A minibinder against ribonuclease VapC

The starting design was an 84-residue minibinder with three helices, which sat with its third helix along the target, ribonuclease VapC from Pseudomonadota. All structures and outcomes described here were computed, and none was measured in an experiment.

Target sequence: MRYMLDTNICIYLIKNDPAHVAKKFAHLNYGDAVISVITLAELRFGAFISKYREQEEQAILGLLEDIPVLSFDETITFSYAKLRAAIPDRRKDALDRLIAAHAVAADCILVTNNEADFKDYPNLTWENWVSGC

Starting design: SERERYFAIAKLFVRQLRAATRAAGDDPERHTAAFDRLFPQFLRLLVREGMSPEYIEEFVIVQRGAFKRFAQRKAEERAARAQQ

Computed backbone of the complex, before any changes:
Amino acid sequence: MRYMLDTNICIYLIKNDPAHVAKKFAHLNYGDAVISVITLAELRFGAFISKYREQEEQAILGLLEDIPVLSFDETITFSYAKLRAAIPDRRKDALDRLIAAHAVAADCILVTNNEADFKDYPNLTWENWVSGC
Amino acid sequence: SERERYFAIAKLFVRQLRAATRAAGDDPERHTAAFDRLFPQFLRLLVREGMSPEYIEEFVIVQRGAFKRFAQRKAEERAARAQQ
């Protein structure tokens, strides 16, 4: 079983804070945790607009040495359609929906600190490494 | 703050380890030797700087885990090249 980390969890790992998230990740083998290319896009956007752009871009490069990125290809679009049909609330974050669909299609446990954003998606397994076990 | 001092020391360790592993090329015995040389030096530095036991424990867990994943990734890359 693999973990797919959301954007906020990646930021916590880059900052090495909170410590218990870093410790949980430290126990994993290489390849046990992945990120969606959608998450990478969000991280790169955040770095691009930051006044600390170069520093944040280097942090992303370091993260990528440690965590493989999964491409979002056309096979994931079937999972996306099912998730969107099941949760028709147009106010849901579109990027969160794409990441949830990716996690389901890749058979990953989504790791998030915002389980309220993800708890209603069908077939999605999630964990909160910040506040829970 | 203690937290800022800890992170400065941890970042220095990571930088020195990366430099040593790059200089070693793709040689897992030399990578391990670099870790085994630097890791105890930095543990002693954390103790000398008066770091709390919680930070020392965090350093051990995080840096051993990071090195484990680095070694695993390098082994996967070697195995992939061997299949060409």

From helix 1, the binder's R3 and R18 formed salt bridges with target D17 and E65, respectively, and its F7 rested on target N16. Early in helix 3, binder E57, E58 and I61 gathered around target K23, with binder V62 against target A22. Further along, binder K68, R69, Q72, R73 and E76 met the target's stretch from F25 to Y30, where a helix gives way to a loop, and the nearby acidic pair E65 and D66. Each mutant was made from the working design, meaning the best one so far, and compared with it. All changes were in the binder.

The first mutant was I61Y+Q72L. I61 had leaned on target K23, while Q72 had lain against target N29 and Y30, hydrogen bonding to N29 and to the backbone of Y30. When the pair was introduced, the predicted complex was far weaker. The mutant could not be placed reliably on the target, so its contacts were unknown. Leucine cannot make glutamine's hydrogen bonds, and tyrosine may have been too bulky, but either change could have been responsible.

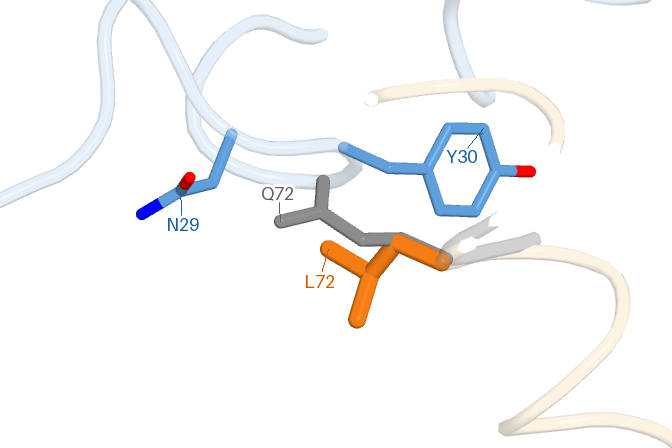
Q72L overlaid on the earlier design's pose, with the old side chain in gray, the new one in orange, and target N29 and Y30 in blue. Throughout, dashed lines are the polar contacts of just the one model drawn; the text counts only contacts that most of the models share.

R69I replaced an arginine that touched target F25, N29, Y30 and D66, with a hydrogen bond to the F25 backbone and a salt bridge to D66. With R69I installed, the design was predicted to be a far inferior binder, and no dependable binding mode emerged. A short, branched hydrocarbon offers neither arginine's reach nor its charged tip, which probably accounted for the loss.

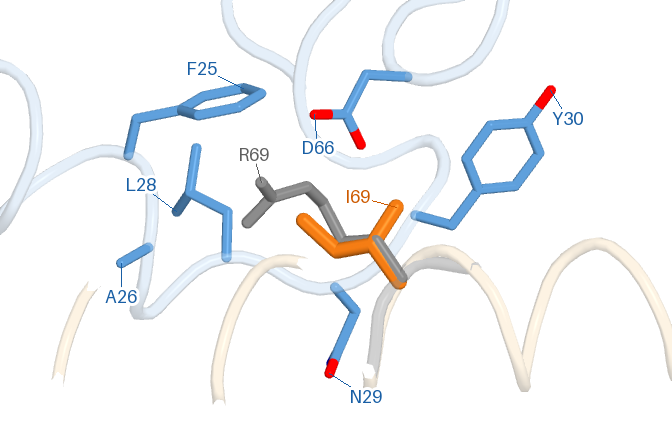
R69I overlaid on the earlier pose, with target F25, A26, L28, N29, Y30 and D66.

V62A trimmed the valine that sat against target A22. This change appeared strongly unfavorable to modelled binding, and the binder's position became uncertain. Because the target's alanine is so small, the binder may need to supply the bulk that closes the space between the helices.

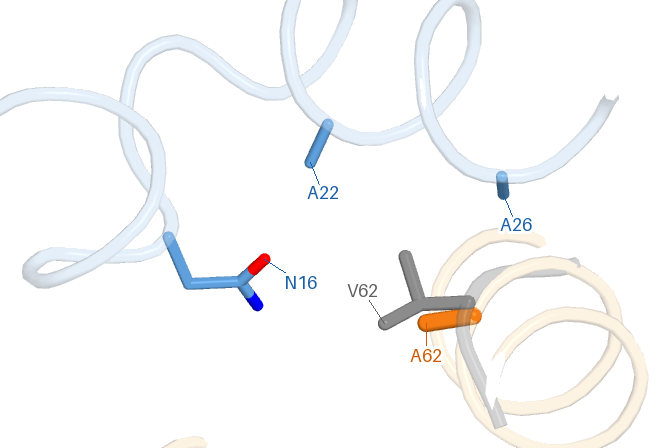
V62A overlaid on the earlier pose, with target N16, A22 and A26.

Q72E exchanged the amide that bonded to target N29 and the Y30 backbone for an acid of nearly the same shape. Against the target, this mutant was predicted to perform far worse than the working design, and it had no trustworthy placement. Glutamine can donate hydrogen bonds, whereas charged glutamate only accepts them. Leucine had also lacked a donor, so a need for one would fit both results at this position.

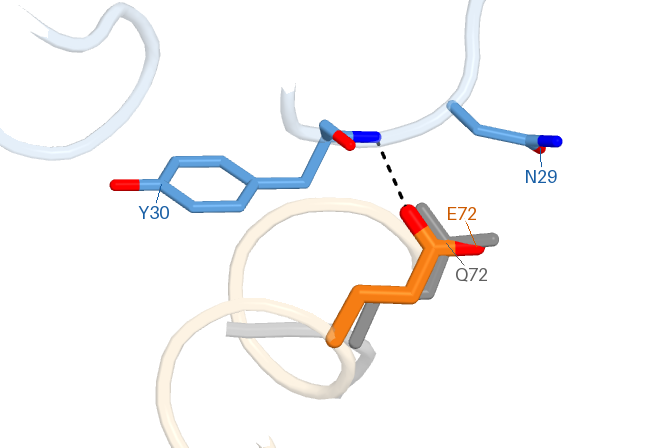
Q72E with target N29 and Y30.

V62A+E76K combined the trimming of the valine facing target A22 with a charge reversal at E76, which had rested on target Y30. When both were introduced, the modelled complex was weaker. A62 only grazed target A26, and K76 still lay on Y30. Binder R69 gained a hydrogen bond to the target's L28 backbone but lost its close packing against D66. The setback was smaller than with V62A alone, suggesting that lysine partly compensated, although E76K was never tested by itself.

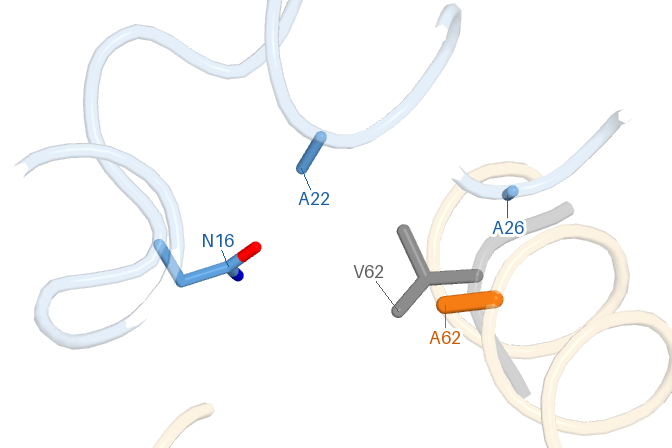
The V62A change of the double mutant, with target N16, A22 and A26.

R3A removed the helix 1 side chain that paired with target D17. With alanine there, the design was expected to be an inferior binder. A3 made no lasting contact, and packing also disappeared between binder E58 and target K23, binder V62 and target A22, and binder R73 and target E65. The salt bridge may therefore have helped to hold the whole binder at a suitable angle.

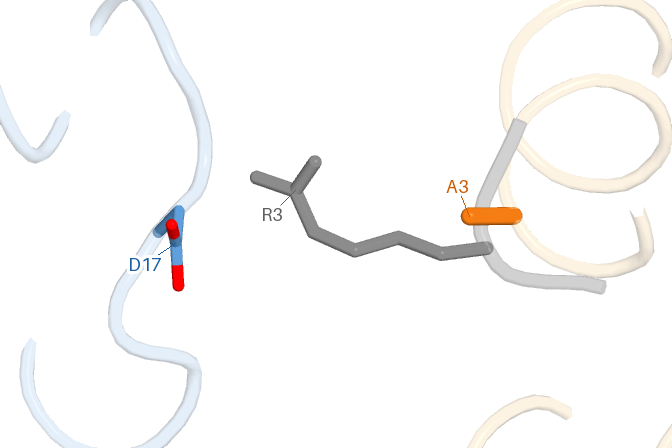
R3A with target D17.

R69F+R73L made two arginines hydrophobic. R69 had linked the target's F25 backbone and D66, while R73 had lain against target Y30 and E65 and hydrogen bonded to the E65 backbone. In the prediction, the pair seemed highly unfavorable to binding, leaving no convincing arrangement of the complex. Losing the arginines' polar bonds was a plausible cause, though this mutant could not apportion the blame.

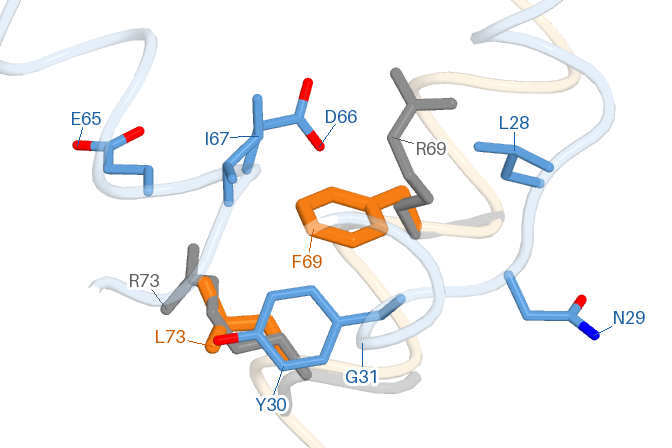
R69F+R73L overlaid on the earlier pose, with target residues including N29, Y30, E65 and D66.

R18K+K68R swapped two basic residues. R18 had formed a salt bridge with target E65, and K68 had hydrogen bonded to the backbone of target H27 and L28. This mutant was computed to perform better than the working design. K18 kept the salt bridge, and R68 kept the backbone bonds while also reaching that of target A26. Arginine's broad, flat tip suits the carbonyl oxygens exposed at the end of a helix, which may have helped, but neither change was tested alone. Both were carried forward.

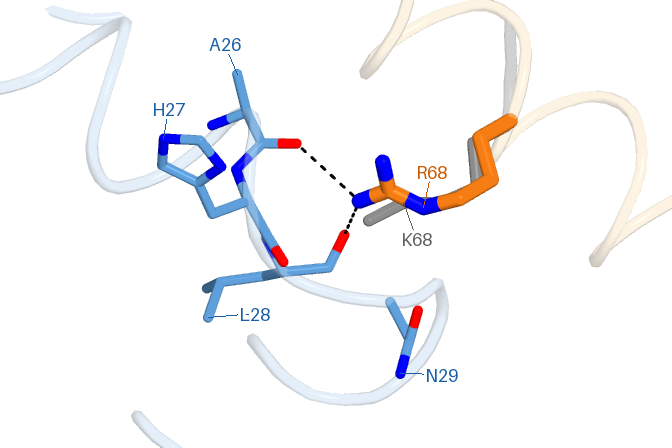
K68R with target A26, H27, L28 and N29.

P40G altered a helix 2 proline that had no persistent contact with the target. When it was introduced, the predicted complex was weaker. Glycine made no such contact either, so the interface did not explain the result. Its flexible backbone may have loosened the binder's own fold.

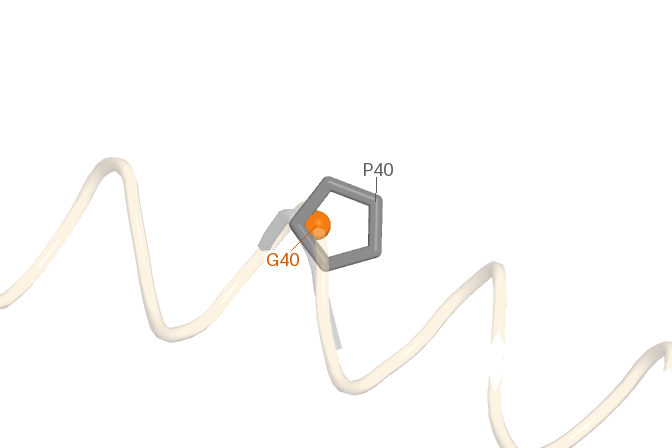
P40G, with no target residue near enough to draw.

R73F+E76D changed two residues that lay on target Y30, with R73 also bonding to the target's E65 backbone. With these installed, the design was modelled as a much poorer binder, and its placement was unresolved. Phenylalanine's side chain cannot make that hydrogen bond, and the shorter aspartate may have fallen short of Y30. Either or both could have mattered.

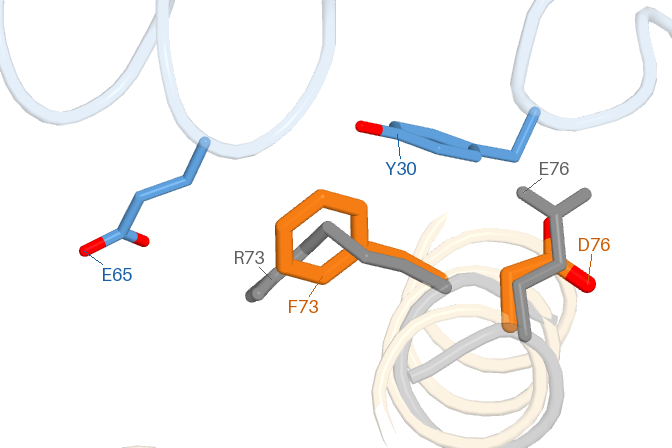
R73F+E76D overlaid on the earlier pose, with target Y30 and E65.

E76L put a hydrocarbon in place of the glutamate resting on target Y30. Placed in the working design, it appeared favorable to predicted binding. L76 lay against the same tyrosine, so the likely gain was in the character of the contact. Glutamate had formed no salt bridge with the target, and leucine can cover an aromatic ring without the cost of drawing a charge out of water. E76L joined R18K+K68R in the working design.

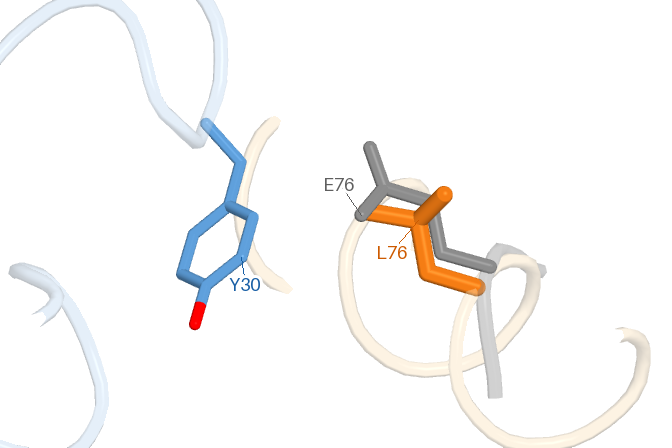
E76L with target Y30.

V47A shortened a helix 2 valine that did not consistently touch the target. In the calculation, this mutant performed about on par with the working design. A47 likewise stayed out of the interface, and the fold presumably tolerated the smaller side chain. The change was not kept.

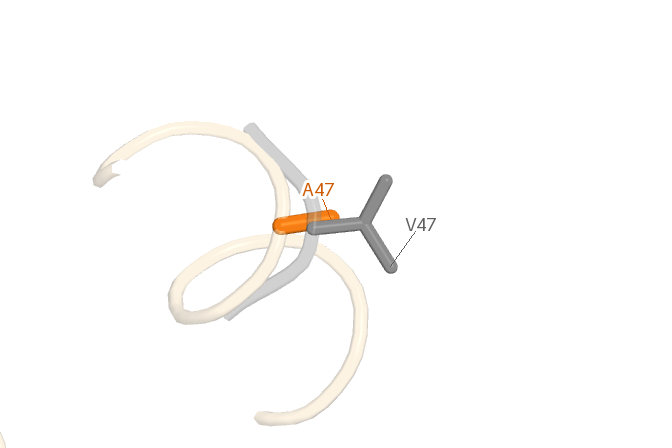
V47A, with no target residue close enough to show.

M51K placed a charge in a binder loop, where methionine had made no regular contact with the target. When it was introduced, the modelled complex was tighter. K51 did not engage the target either, although binder F7 now also lay against target D17. A small shift of helix 1, or a loop better suited to water, might have contributed, but the contacts gave no direct explanation. M51K was added to the working design.

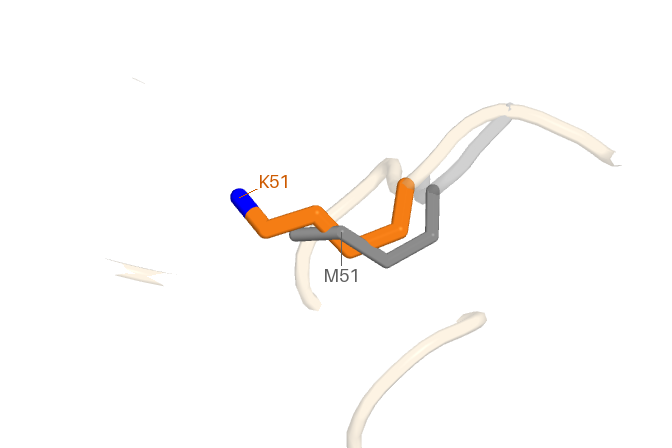
M51K, with no target residue near enough to draw.

R69F, now on its own, replaced the arginine that lay among target F25, N29, Y30 and D66 and bonded to the F25 backbone and to D66. With phenylalanine installed, the design was predicted to be a far inferior binder, and it found no reliable seat on the target. A large ring had served no better than isoleucine, which suggested that this site needed charge and hydrogen bonding as well as bulk.

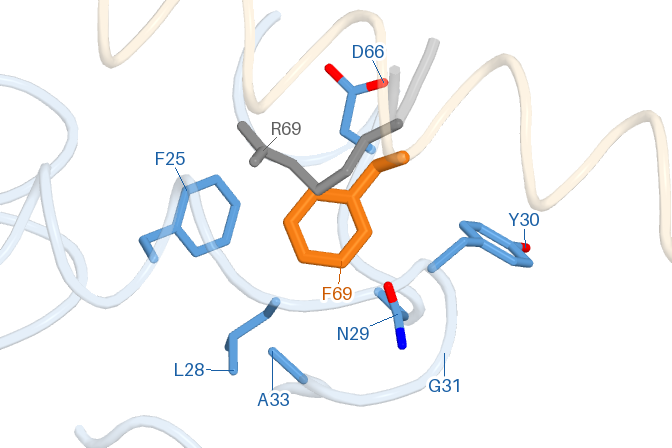
R69F with target residues including F25, N29, Y30 and D66.

E58L changed a glutamate that, in the working design, rested against target A19 and K23. The leucine seemed unfavorable to computed binding. L58 touched the same residues, but binder V62 moved from target A22 to N16, binder F7 lost target D17, and binder R69 gained a bond to the target's A26 backbone. The acid had probably complemented the positive charge of K23. The same swap had helped opposite a tyrosine, so its value appeared to depend on the partner.

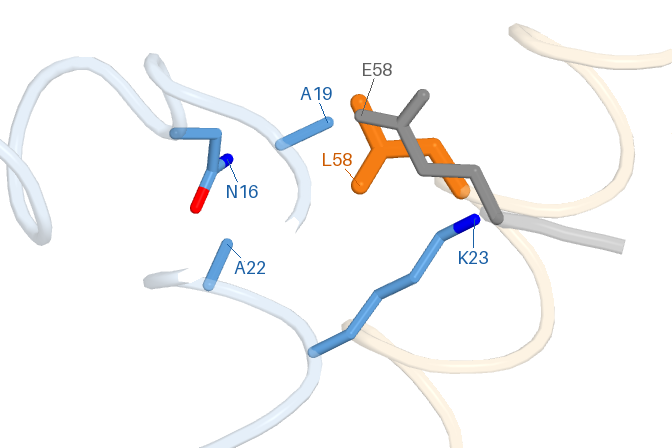
E58L with target N16, A19, A22 and K23.

G65V added a side chain in helix 3, where the binder's glycine had only brushed target A26. Against the target, this mutant was predicted to fare far worse than the working design, with no credible binding geometry. Valine probably did not fit where the two proteins came so close. A residue with little contact can still matter by leaving room.

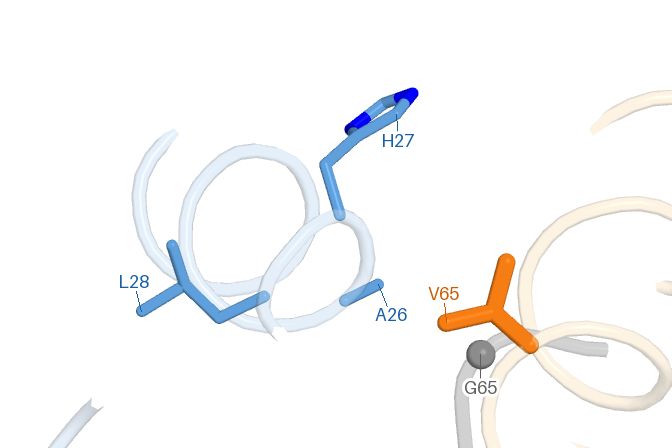
G65V with target A26, H27 and L28.

R73Y replaced the arginine that lay along target Y30 and E65 and bonded to the E65 backbone. When it was introduced, the predicted complex was far weaker, and the binder could not be positioned with any certainty. Tyrosine can donate a hydrogen bond, but its rigid, neutral ring probably could not stand in for a flexible, positive side chain beside an acidic patch. That reading also fitted the double mutants with leucine or phenylalanine here.

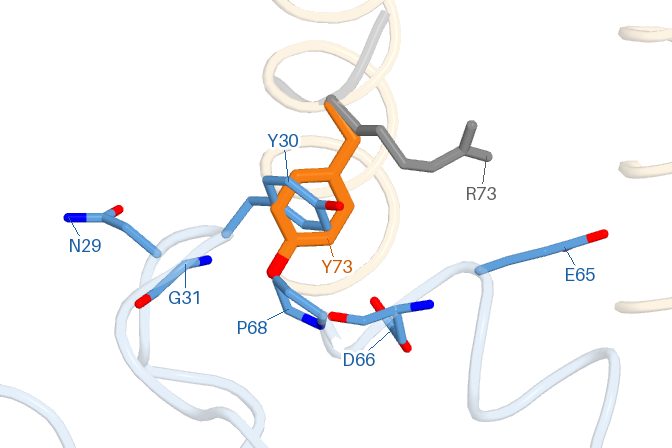
R73Y overlaid on the earlier pose, with target residues including Y30, E65 and D66.

The best design overall carried R18K+M51K+K68R+E76L. Its predicted binding was far better than that of the starting design, and its interface was modelled with confidence.

Final design: SERERYFAIAKLFVRQLKAATRAAGDDPERHTAAFDRLFPQFLRLLVREGKSPEYIEEFVIVQRGAFRRFAQRKALERAARAQQ

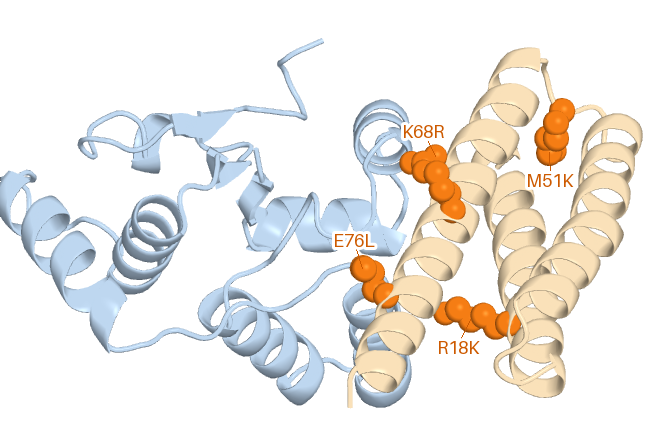
The whole final complex, with the target in pale blue, the binder in pale orange, and the side chains that differ from the start as orange spheres.

The predictions favored a binder whose third helix offered hydrogen bond donors to the target's F25 to Y30 stretch and positive charge to its E65 and D66. That meant arginine at binder positions 69 and 73 and glutamine at 72. Arginine at 68, bonding to the target backbone, was favored together with lysine at 18, opposite target E65. Around this polar core, the preferred binder residues were leucine at 76 against target Y30, valine at 62 against target A22, glycine at 65 near target A26, arginine at 3 for target D17, and glutamate at 58 near target K23, alongside the retained E57 and I61. Away from the interface, lysine at 51 and proline at 40 were preferred. The predictions argued against hydrophobic or aromatic replacements in the polar core, an acid at 72, added bulk at 65, a smaller side chain at 62, and removing the charges at 3 and 58.